Student: The target is a DUF3800 domain-containing protein from Chloroflexota.

Target sequence: MTQKFYCYVDETGQDTRGELFIVTVVVADQERDQLRQACEEIERDSRKGRRKWVKTKYNRRLAYIQQVVERPIFVGKLNFVVYQDSQDYPSLTVQTIVRALNATGETDYKATILIDGLPRSLERDVGLRLRRSGVRAKKVRGLKDEADALIRLADAICGLVRAAIQGRPAMQALFERAIQTGILRDLSEE

Starting minibinder: NSDDDVREAFEALVRAIRSGDLQEAEGALEDFIQYLAQAGVPFRVERRIYQVLRDYIRRRLSGDDQ

Structure prediction before any mutation:
């Protein structure tokens, strides 16, 4: 039976003009609905709601991440790469999706790729690039953050990784715990 | 108006520092820095401002520095 994957993708760091670029890929399988429900519960309990990371007050950002890193359902689902010294953002995003799907260990799959803010005019081109890179991309679509809690999770993980790299103490501690427990996977060396 | 947002966040930071609550002050600092970033403060400047203000807050409120 062919495995189905849903990848929710977001990025941060274009404002640094190549100093730092982070791509997060949330890989959901048959647990997709349970993941979404867990994210929505966390959004309510943290009072982050449906806000973008950058629009969320710090204490709510902190509460959101604390709850994510405590839930085992996220283990193996949250992948990121940190890039430096490049502004070839589309290639870096494609590369990260490739690494995230390879990290599943599955070769017989079909993937739906959902990218925050991807213009409709670029959906076909990104799909072609992914397939030429060996990804079995069935569908590539842009999403907006208000549409799905899993794209908002990708946004929040980008925010966490960026804060940790900047040395923000509480976020760095949560980041390190998430790596240690397997909730986050750093694919920067793959 | 981003200038008004930055001013309000700064005033909240000052109040949090006066409260003597380290956790509240560090959270208010994070919010202030975020508004500076949204107002267009460059990434490298944002990091330096954060570091200076965090060190100040820790020295004033925690006593850990000495």
């Amino acid at each position: 039976m062919t495995q189905k994957f849903y990848c929710y993708v977001d990025e941060t760091g274009q404002d640094t003009r190549g100093e730092l670029f982070i791509v997060t890929v949330v890989v959901a399988d048959q647990e997709r609905d349970q993941l979404r429900q867990a994210c929505e519960e966390i959004e309510r309990d943290s009072r982050k709601g449906r806000r973008k990371w950058v629009k969320t007050k710090y204490n709510r950002r902190l509460a959101y991440i604390q709850q994510v890193v405590e839930r085992p359902i996220f283990v193996g689902k949250l992948n990121f790469v940190v890039y430096q010294d490049s502004q070839d953002y589309p290639s870096l995003t494609v590369q990260t999706i490739v690494r995230a799907l390879n990290a599943t260990g599955e070769t017989d799959y079909k993937a739906t790729i959902l990218i925050d803010g991807l213009p409709r005019s670029l959906e076909r081109d990104v799909g072609l690039r992914l397939r030429r890179s060996g990804v079995r991309a069935k569908k590539v679509r842009g999403l907006k953050d208000e549409a799905d809690a899993l794209i908002r999770l990708a946004d929040a993980i980008c925010g966490l990784v960026r804060a940790a790299i900047q040395g923000r103490p509480a976020m760095q501690a949560l980041f390190e715990r998430a790596i240690q427990t397997g909730i986050l996977r750093d694919l920067s060396e793959e | 108006n981003s200038d008004d947002d930055v001013r309000e966040a700064f005033e909240a930071l000052v109040r949090a520092i006066r409260s003597g609550d380290l956790q509240e002050a560090e959270g208010a600092l994070e919010d202030f820095i975020q508004y500076l970033a949204q107002a267009g403060v460059p990434f490298r400047v944002e990091r330096r401002i954060y570091q200076v203000l965090r060190d100040y807050i820790r020295r004033r409120l925690s006593g850990d520095d000495q």

All structures and outcomes here come from computation, with nothing measured in the lab. What happens with the binder swap Arg54Tyr, in helix 3?

Tutor: It ranks better than the start and is kept. The arginine only grazes target Pro169, whereas the tyrosine packs against it. An aromatic face suits a proline ring, which probably explains the gain.

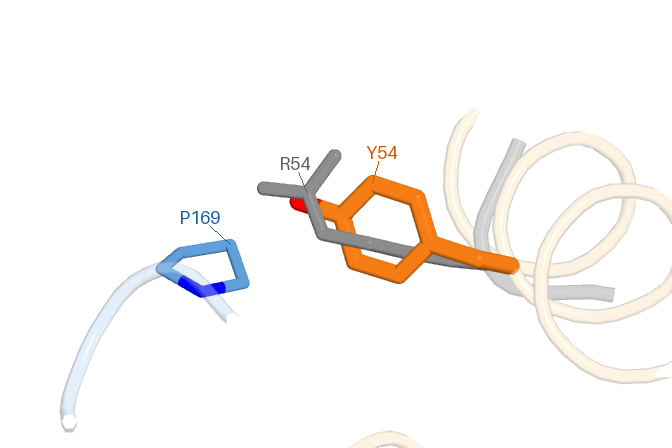
Arg54Tyr is shown beside target Pro169, with the old side chain gray, the new one orange and the target residue blue. Only one of the repeated predictions is pictured each time, with dashes for its possible hydrogen bonds; only those that persist from model to model count as bonds in the text.

Student: Building on that, what about Glu30Leu/Glu46Leu, in helices 2 and 3?

Tutor: Predicted binding is far weaker. Both binder glutamates form salt bridges with target Arg168, and Glu30 also rests against target Tyr58. The variant cannot be placed reliably, so its contacts are unknown, but leaving that arginine without its acidic partners is a likely cost.

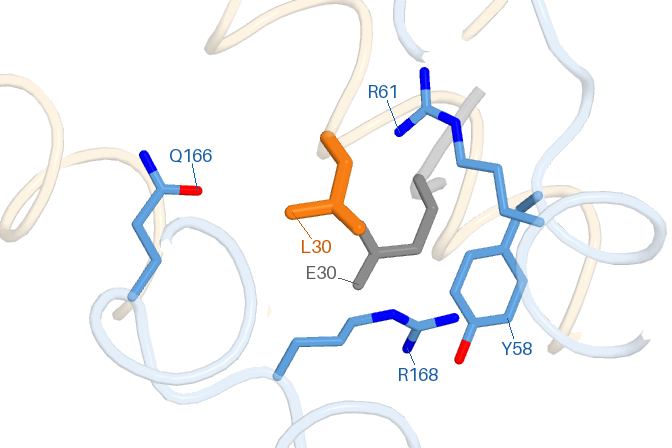
Glu30Leu appears with target Tyr58, Arg61, Gln166 and Arg168.

Student: How does Gln34Tyr/Phe43Ile fare?

Tutor: It scores far below the best design so far. In helix 2, Gln34 hydrogen-bonds to the target's Arg61 and Val54 backbone. In helix 3, Phe43 lies against target Thr16, Glu19, Arg162 and Gln166. The variant has no trustworthy bound structure, and either swap could be responsible.

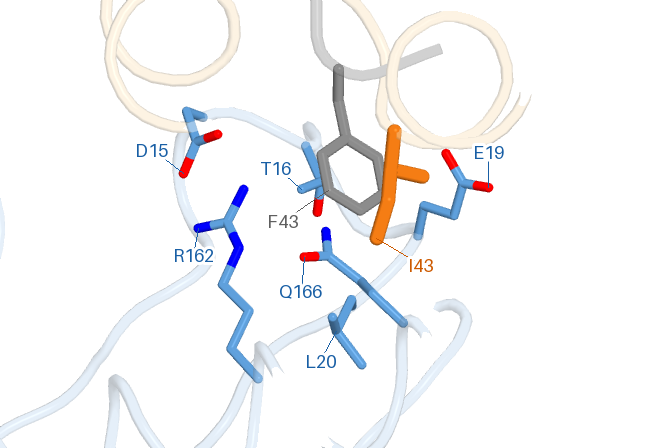
Phe43Ile is drawn among target residues including Thr16, Glu19, Arg162 and Gln166.

Student: And Ala37Glu/Phe43Leu?

Tutor: Predicted binding is stronger, and both swaps carry forward. Ala37, in helix 2, has no lasting contact, while glutamate reaches target Arg162 for a salt bridge, despite the like charge of target Asp15 nearby. Leu43 keeps the packing with target Thr16, Glu19 and Gln166 and trades Arg162 for Leu20. Both changes look useful, but this round cannot divide the credit.

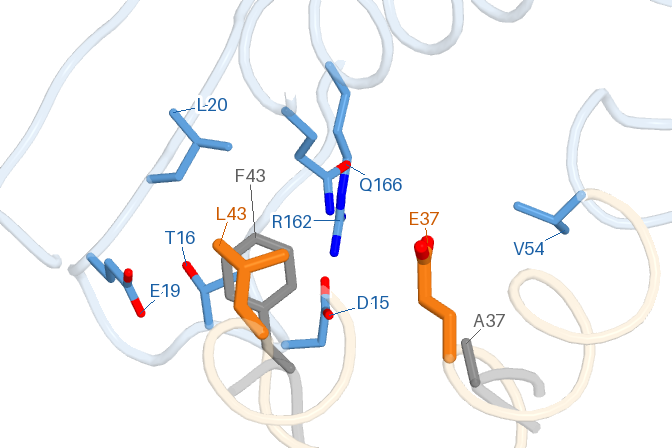
Ala37Glu/Phe43Leu is shown with target residues including Asp15, Thr16, Leu20 and Arg162.

Student: What does Ile33Leu/Leu43Arg do?

Tutor: It ranks far worse. Ile33, in helix 2, just brushes target Arg168, while Leu43 is well packed. Putting a long, charged side chain in the leucine's place may be the trouble, though there is no dependable model of the complex to confirm it.

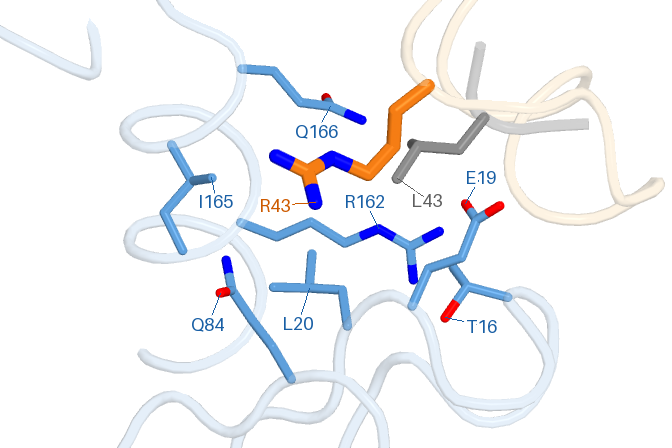
Leu43Arg appears among target residues including Thr16, Glu19, Leu20 and Gln166.

Student: What comes of Glu30Gly/Tyr54Lys?

Tutor: The pair is far inferior by the score, and its placement is uncertain. Glycine removes the side chain that meets target Tyr58 and Arg168, and may loosen the helix. Lysine removes the ring lying on target Pro169. Either loss could matter.

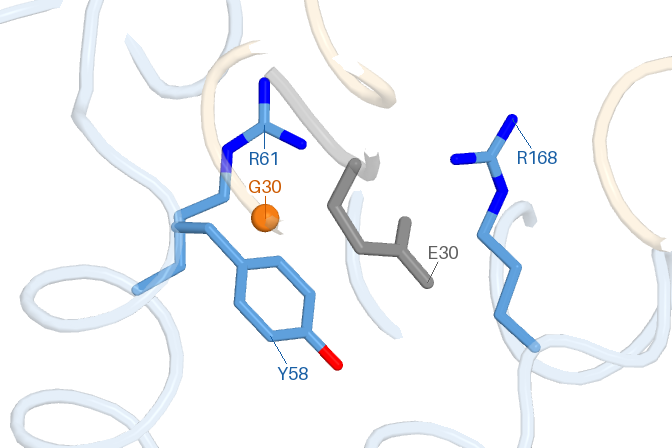
Glu30Gly is drawn with target Tyr58, Arg61 and Arg168.

Student: What about Glu37Arg alone?

Tutor: That scores below the best design so far. The new arginine packs against target Arg162, but a salt bridge has become a meeting of positive charges. Binder Asp31 also loses its bridge to target Arg61, and Leu43 its contact with target Leu20. This suggests that complementing the target's Arg162 matters more here than avoiding its Asp15.

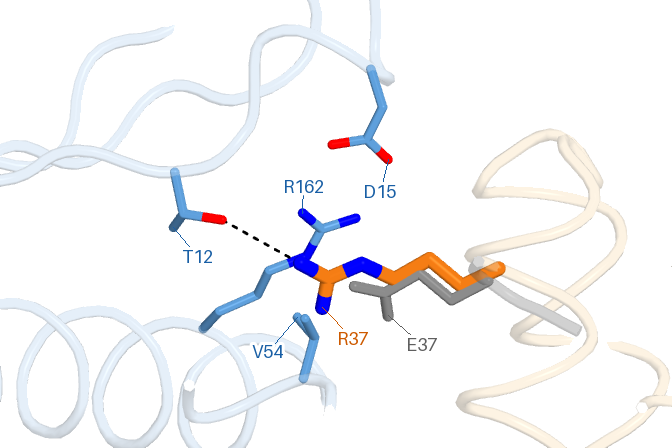
Glu37Arg is shown with target Thr12, Asp15, Val54 and Arg162.

Student: How does the round with Gly27Ser/Glu46Asp go?

Tutor: Binding is predicted to be much weaker. Ser27, in helix 2, skims target Tyr58 as the glycine does, and also target Asn59. Glu46 hydrogen-bonds to target Gln166 and pairs with Arg168, but aspartate, one carbon shorter, hardly reaches that arginine. The bridges from binder Asp31 to target Arg61 and from Glu37 to target Arg162 go too. Lost reach is a plausible cause, though the serine may contribute.

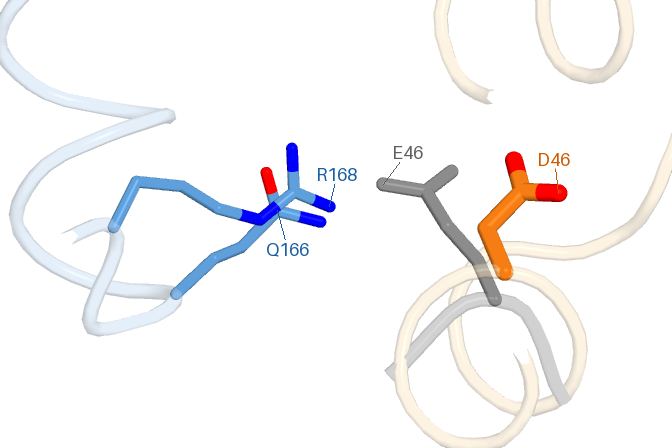
Glu46Asp appears beside target Gln166 and Arg168.

Student: And Glu46Gln?

Tutor: It ranks worse. Glutamine has glutamate's length without its charge. The bridge to target Arg168 disappears, the hydrogen bond to target Gln166 fades to a light touch, and binder Leu43 leaves target Leu20. As a lone swap, it suggests that the negative charge itself is useful.

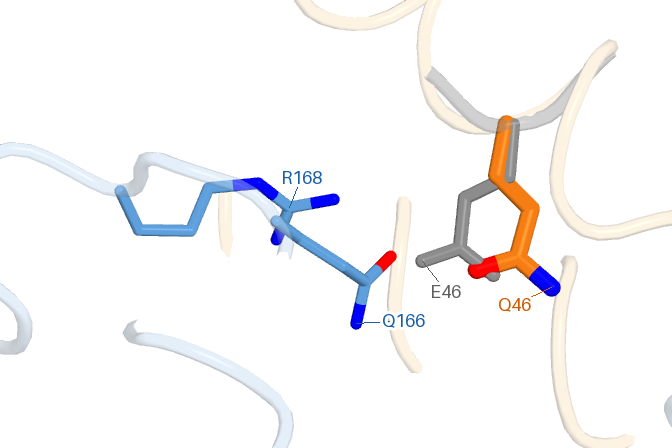
Glu46Gln is drawn with target Gln166 and Arg168.

Student: Where does Glu37Asp/Arg44Gln land?

Tutor: Far below the best design so far. Asp37 still bridges to target Arg162 near Asp15, and position 44, in helix 3, gives up only a faint contact with target Glu19. The larger losses lie elsewhere: Leu43 comes off target Thr16 and Leu20, and Glu46 loses its bridge to target Arg168. Perhaps the shorter acid shifts the binder, but neither swap is tested alone.

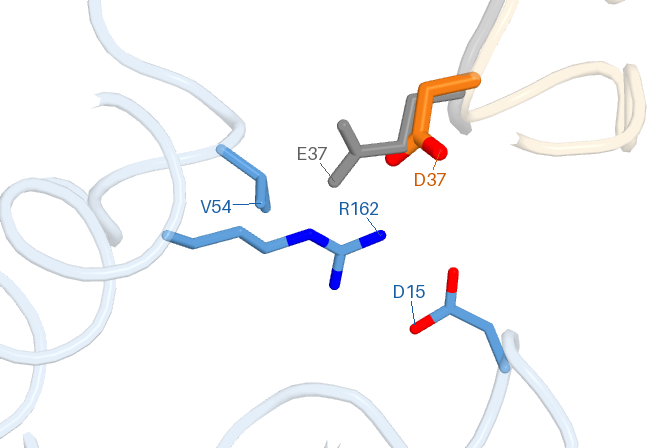
Glu37Asp is shown with target Asp15, Val54 and Arg162.

Student: What is the result for Gln34Phe/Glu37Ser?

Tutor: It ranks far worse, with no convincing bound arrangement. Phenylalanine cannot reproduce Gln34's hydrogen bond to target Arg61, and serine cannot replace Glu37's salt bridge to target Arg162. Helix 2 presumably loses its hold on both arginines.

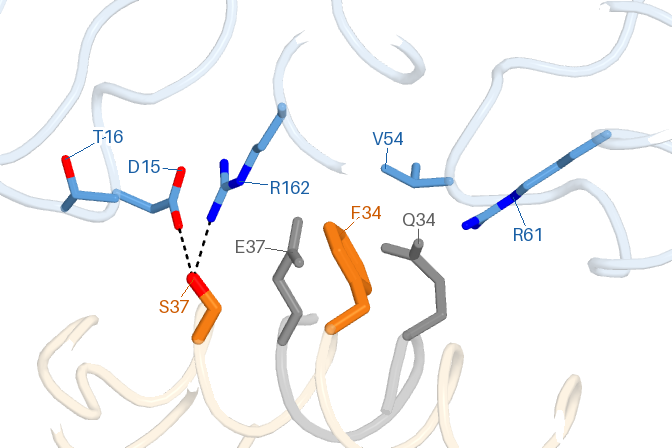
Gln34Phe/Glu37Ser appears with target residues including Val54, Arg61 and Arg162.

Student: And for Glu30Leu/Leu43Val?

Tutor: Computed binding is far weaker. Leu30 has no charge to offer target Arg168, and valine may be too short to cover the target's Thr16, Glu19, Leu20 and Gln166 as Leu43 does. Both are inferences, since how this variant sits is unresolved.

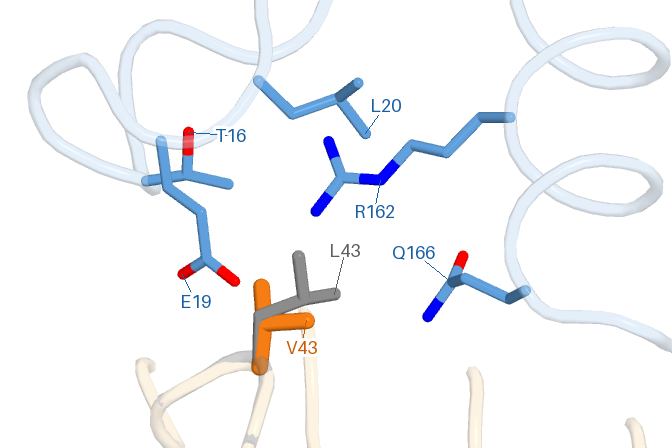
Leu43Val, overlaid on the earlier design's pose, is shown with target Thr16, Glu19, Leu20, Arg162 and Gln166.

Student: How about Gln38Met/Leu43Arg?

Tutor: By the score, it is much inferior. Gln38, in helix 2, packs against target Val54 and hydrogen-bonds to its backbone, while methionine makes only glancing contact. Arg43 stays against target Thr16 and gains a salt bridge to Glu19, but leaves Leu20 and Gln166. Binder Asp31 also loses its bridge to target Arg61, and Glu46 its hydrogen bond to target Gln166. The new charge pair apparently cannot repay all that.

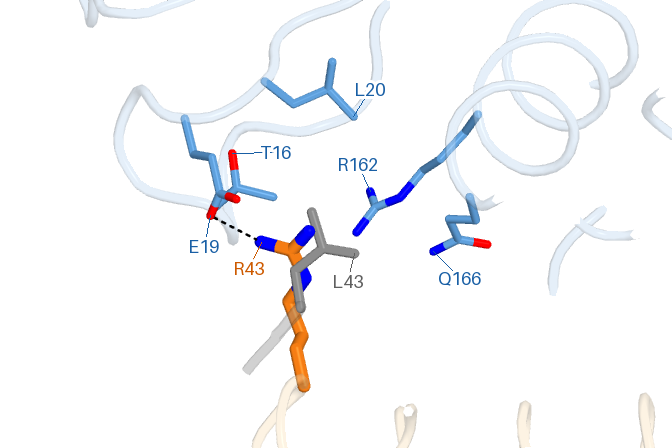
Leu43Arg is drawn with target Thr16, Glu19, Leu20, Arg162 and Gln166.

Student: What happens with Ile33Met/Tyr50Lys?

Tutor: It scores far below the best design so far. Tyr50, in helix 3, lies on target Arg168 and Pro169, and Ile33 lightly touches the same arginine. Lysine would replace a broad ring with a positive charge beside another. That seems unfavorable, but the variant's position is unreliable and methionine's share is unknown.

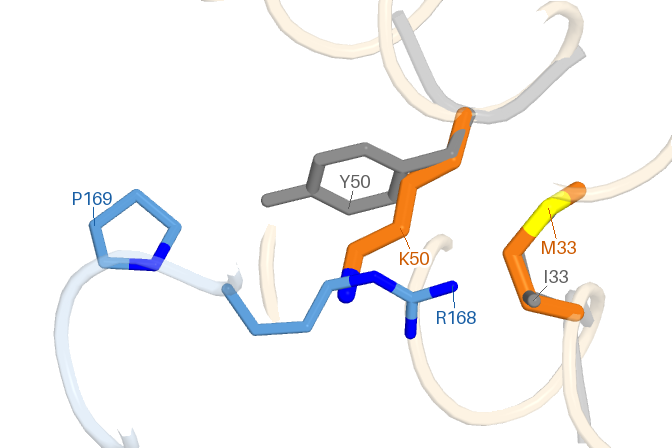
Ile33Met/Tyr50Lys, superimposed on the earlier design's pose, appears with target Arg168 and Pro169.

Student: What does Leu43Trp do on its own?

Tutor: Predicted binding is weaker. Tryptophan touches the same target residues as leucine, and binder Arg44 gains a bridge to target Glu19. However, the salt bridges to target Arg61 and Arg162 are lost, along with Glu46's hydrogen bond to target Gln166. The bulky ring may nudge the binder out of register.

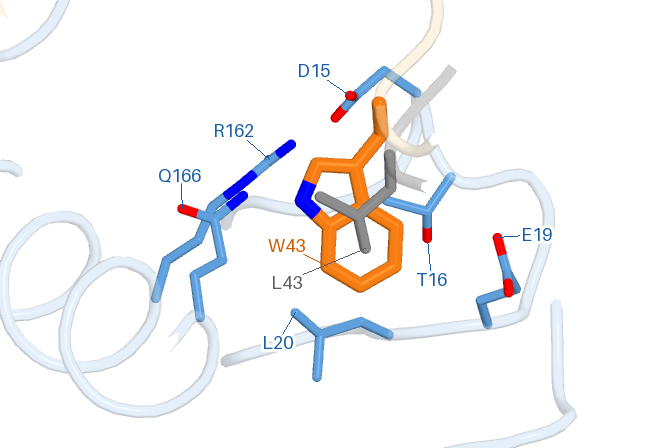
Leu43Trp is shown among target residues including Thr16, Glu19, Leu20 and Gln166.

Student: How does Gln34Lys/Glu37Asp compare?

Tutor: It ranks much worse. Lys34 still rests on target Val54 but loses the hydrogen bond to target Arg61, whose charge may repel it. Asp37 keeps the bridge to target Arg162. Elsewhere, Asp31 loses its bridge to target Arg61, and Glu46 its bonds to target Gln166 and Arg168. Both rounds with Asp37 thus break Glu46's salt bridge, hinting that length matters at 37.

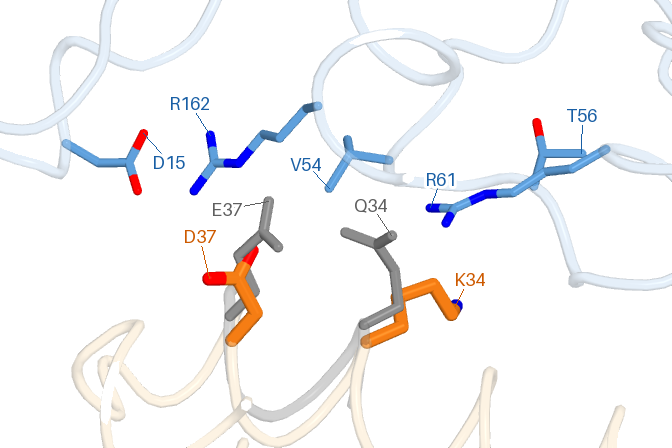
Gln34Lys/Glu37Asp is drawn with target Asp15, Val54, Thr56, Arg61 and Arg162.

Student: And Leu43Ala?

Tutor: Expected binding is far weaker. Leucine's packing gives way to slight contacts with target Asp15, Thr16 and Arg162. Binder Asp31 loses its packing with target Lys57 and its bridge to Arg61, and Glu37 its bridge to target Arg162. Filling this spot seems to steady helix 2's contacts as well.

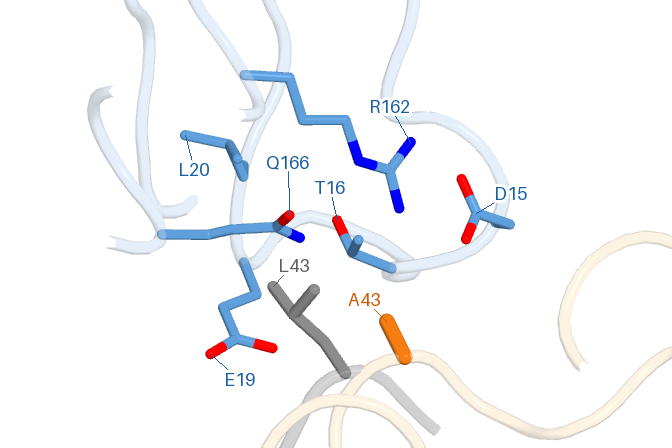
Leu43Ala appears with target Asp15, Thr16, Glu19, Leu20, Arg162 and Gln166.

Student: What about Tyr50Phe/Arg58Gln, both in helix 3?

Tutor: It scores above the best design so far, and both swaps are kept. Phe50 lies on target Arg168 and Pro169 just as tyrosine does, and binder position 58 has no stable contact before or after, so their own contacts don't explain the gain. Elsewhere, Ile33 now packs against target Arg168 and Glu37 against target Arg162, while Leu43's backbone hydrogen-bonds to target Gln166. The fit may be closer, through either swap.

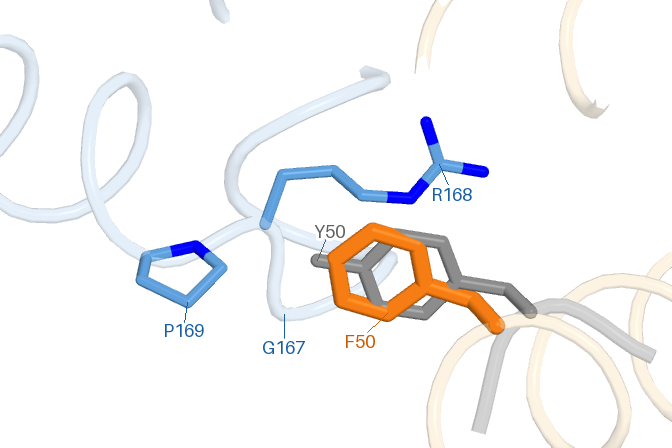
Tyr50Phe is shown with target Gly167, Arg168 and Pro169.

Student: Which design is best overall?

Tutor: The one carrying Ala37Glu/Phe43Leu/Tyr50Phe/Arg54Tyr/Arg58Gln. It ranks far better than the start, and its interface is predicted with confidence.

Its sequence: NSDDDVREAFEALVRAIRSGDLQEAEGALEDFIQYLEQAGVPLRVERRIFQVLYDYIQRRLSGDDQ

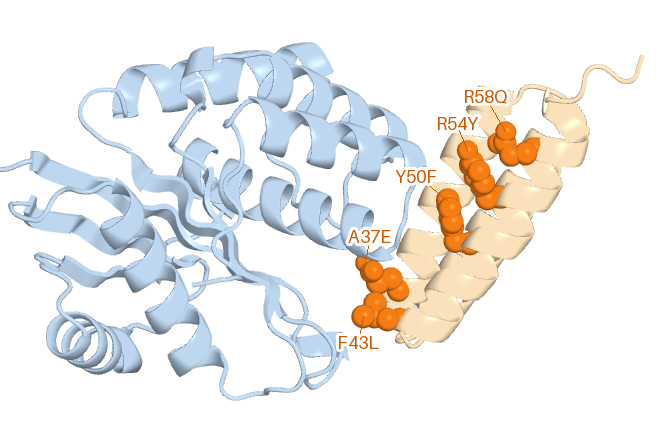
The whole final complex has the target in pale blue and the binder in pale orange, with side chains that differ from the start as orange spheres.

Student: So what does this target want from a binder?

Tutor: The predictions favor glutamates facing its arginines: binder Glu30 and Glu46 at target Arg168, and Glu37 at target Arg162. They favor leucine at 43, against target Thr16, Glu19, Leu20 and Gln166, and aromatic rings at 50 and 54, over target Pro169. Binder Gln34 hydrogen-bonds to target Arg61, Asp31 to the backbone of target Tyr58, and Arg47 to target Gln166.

Single swaps argue against a positive charge at 37, a neutral side chain at 46, and a tiny or very bulky one at 43. Paired swaps suggest, less firmly, keeping Glu30, Gln34 and Gln38, and avoiding shorter acids at 37 and 46, arginine or beta-branched residues at 43, and lysine in place of either ring.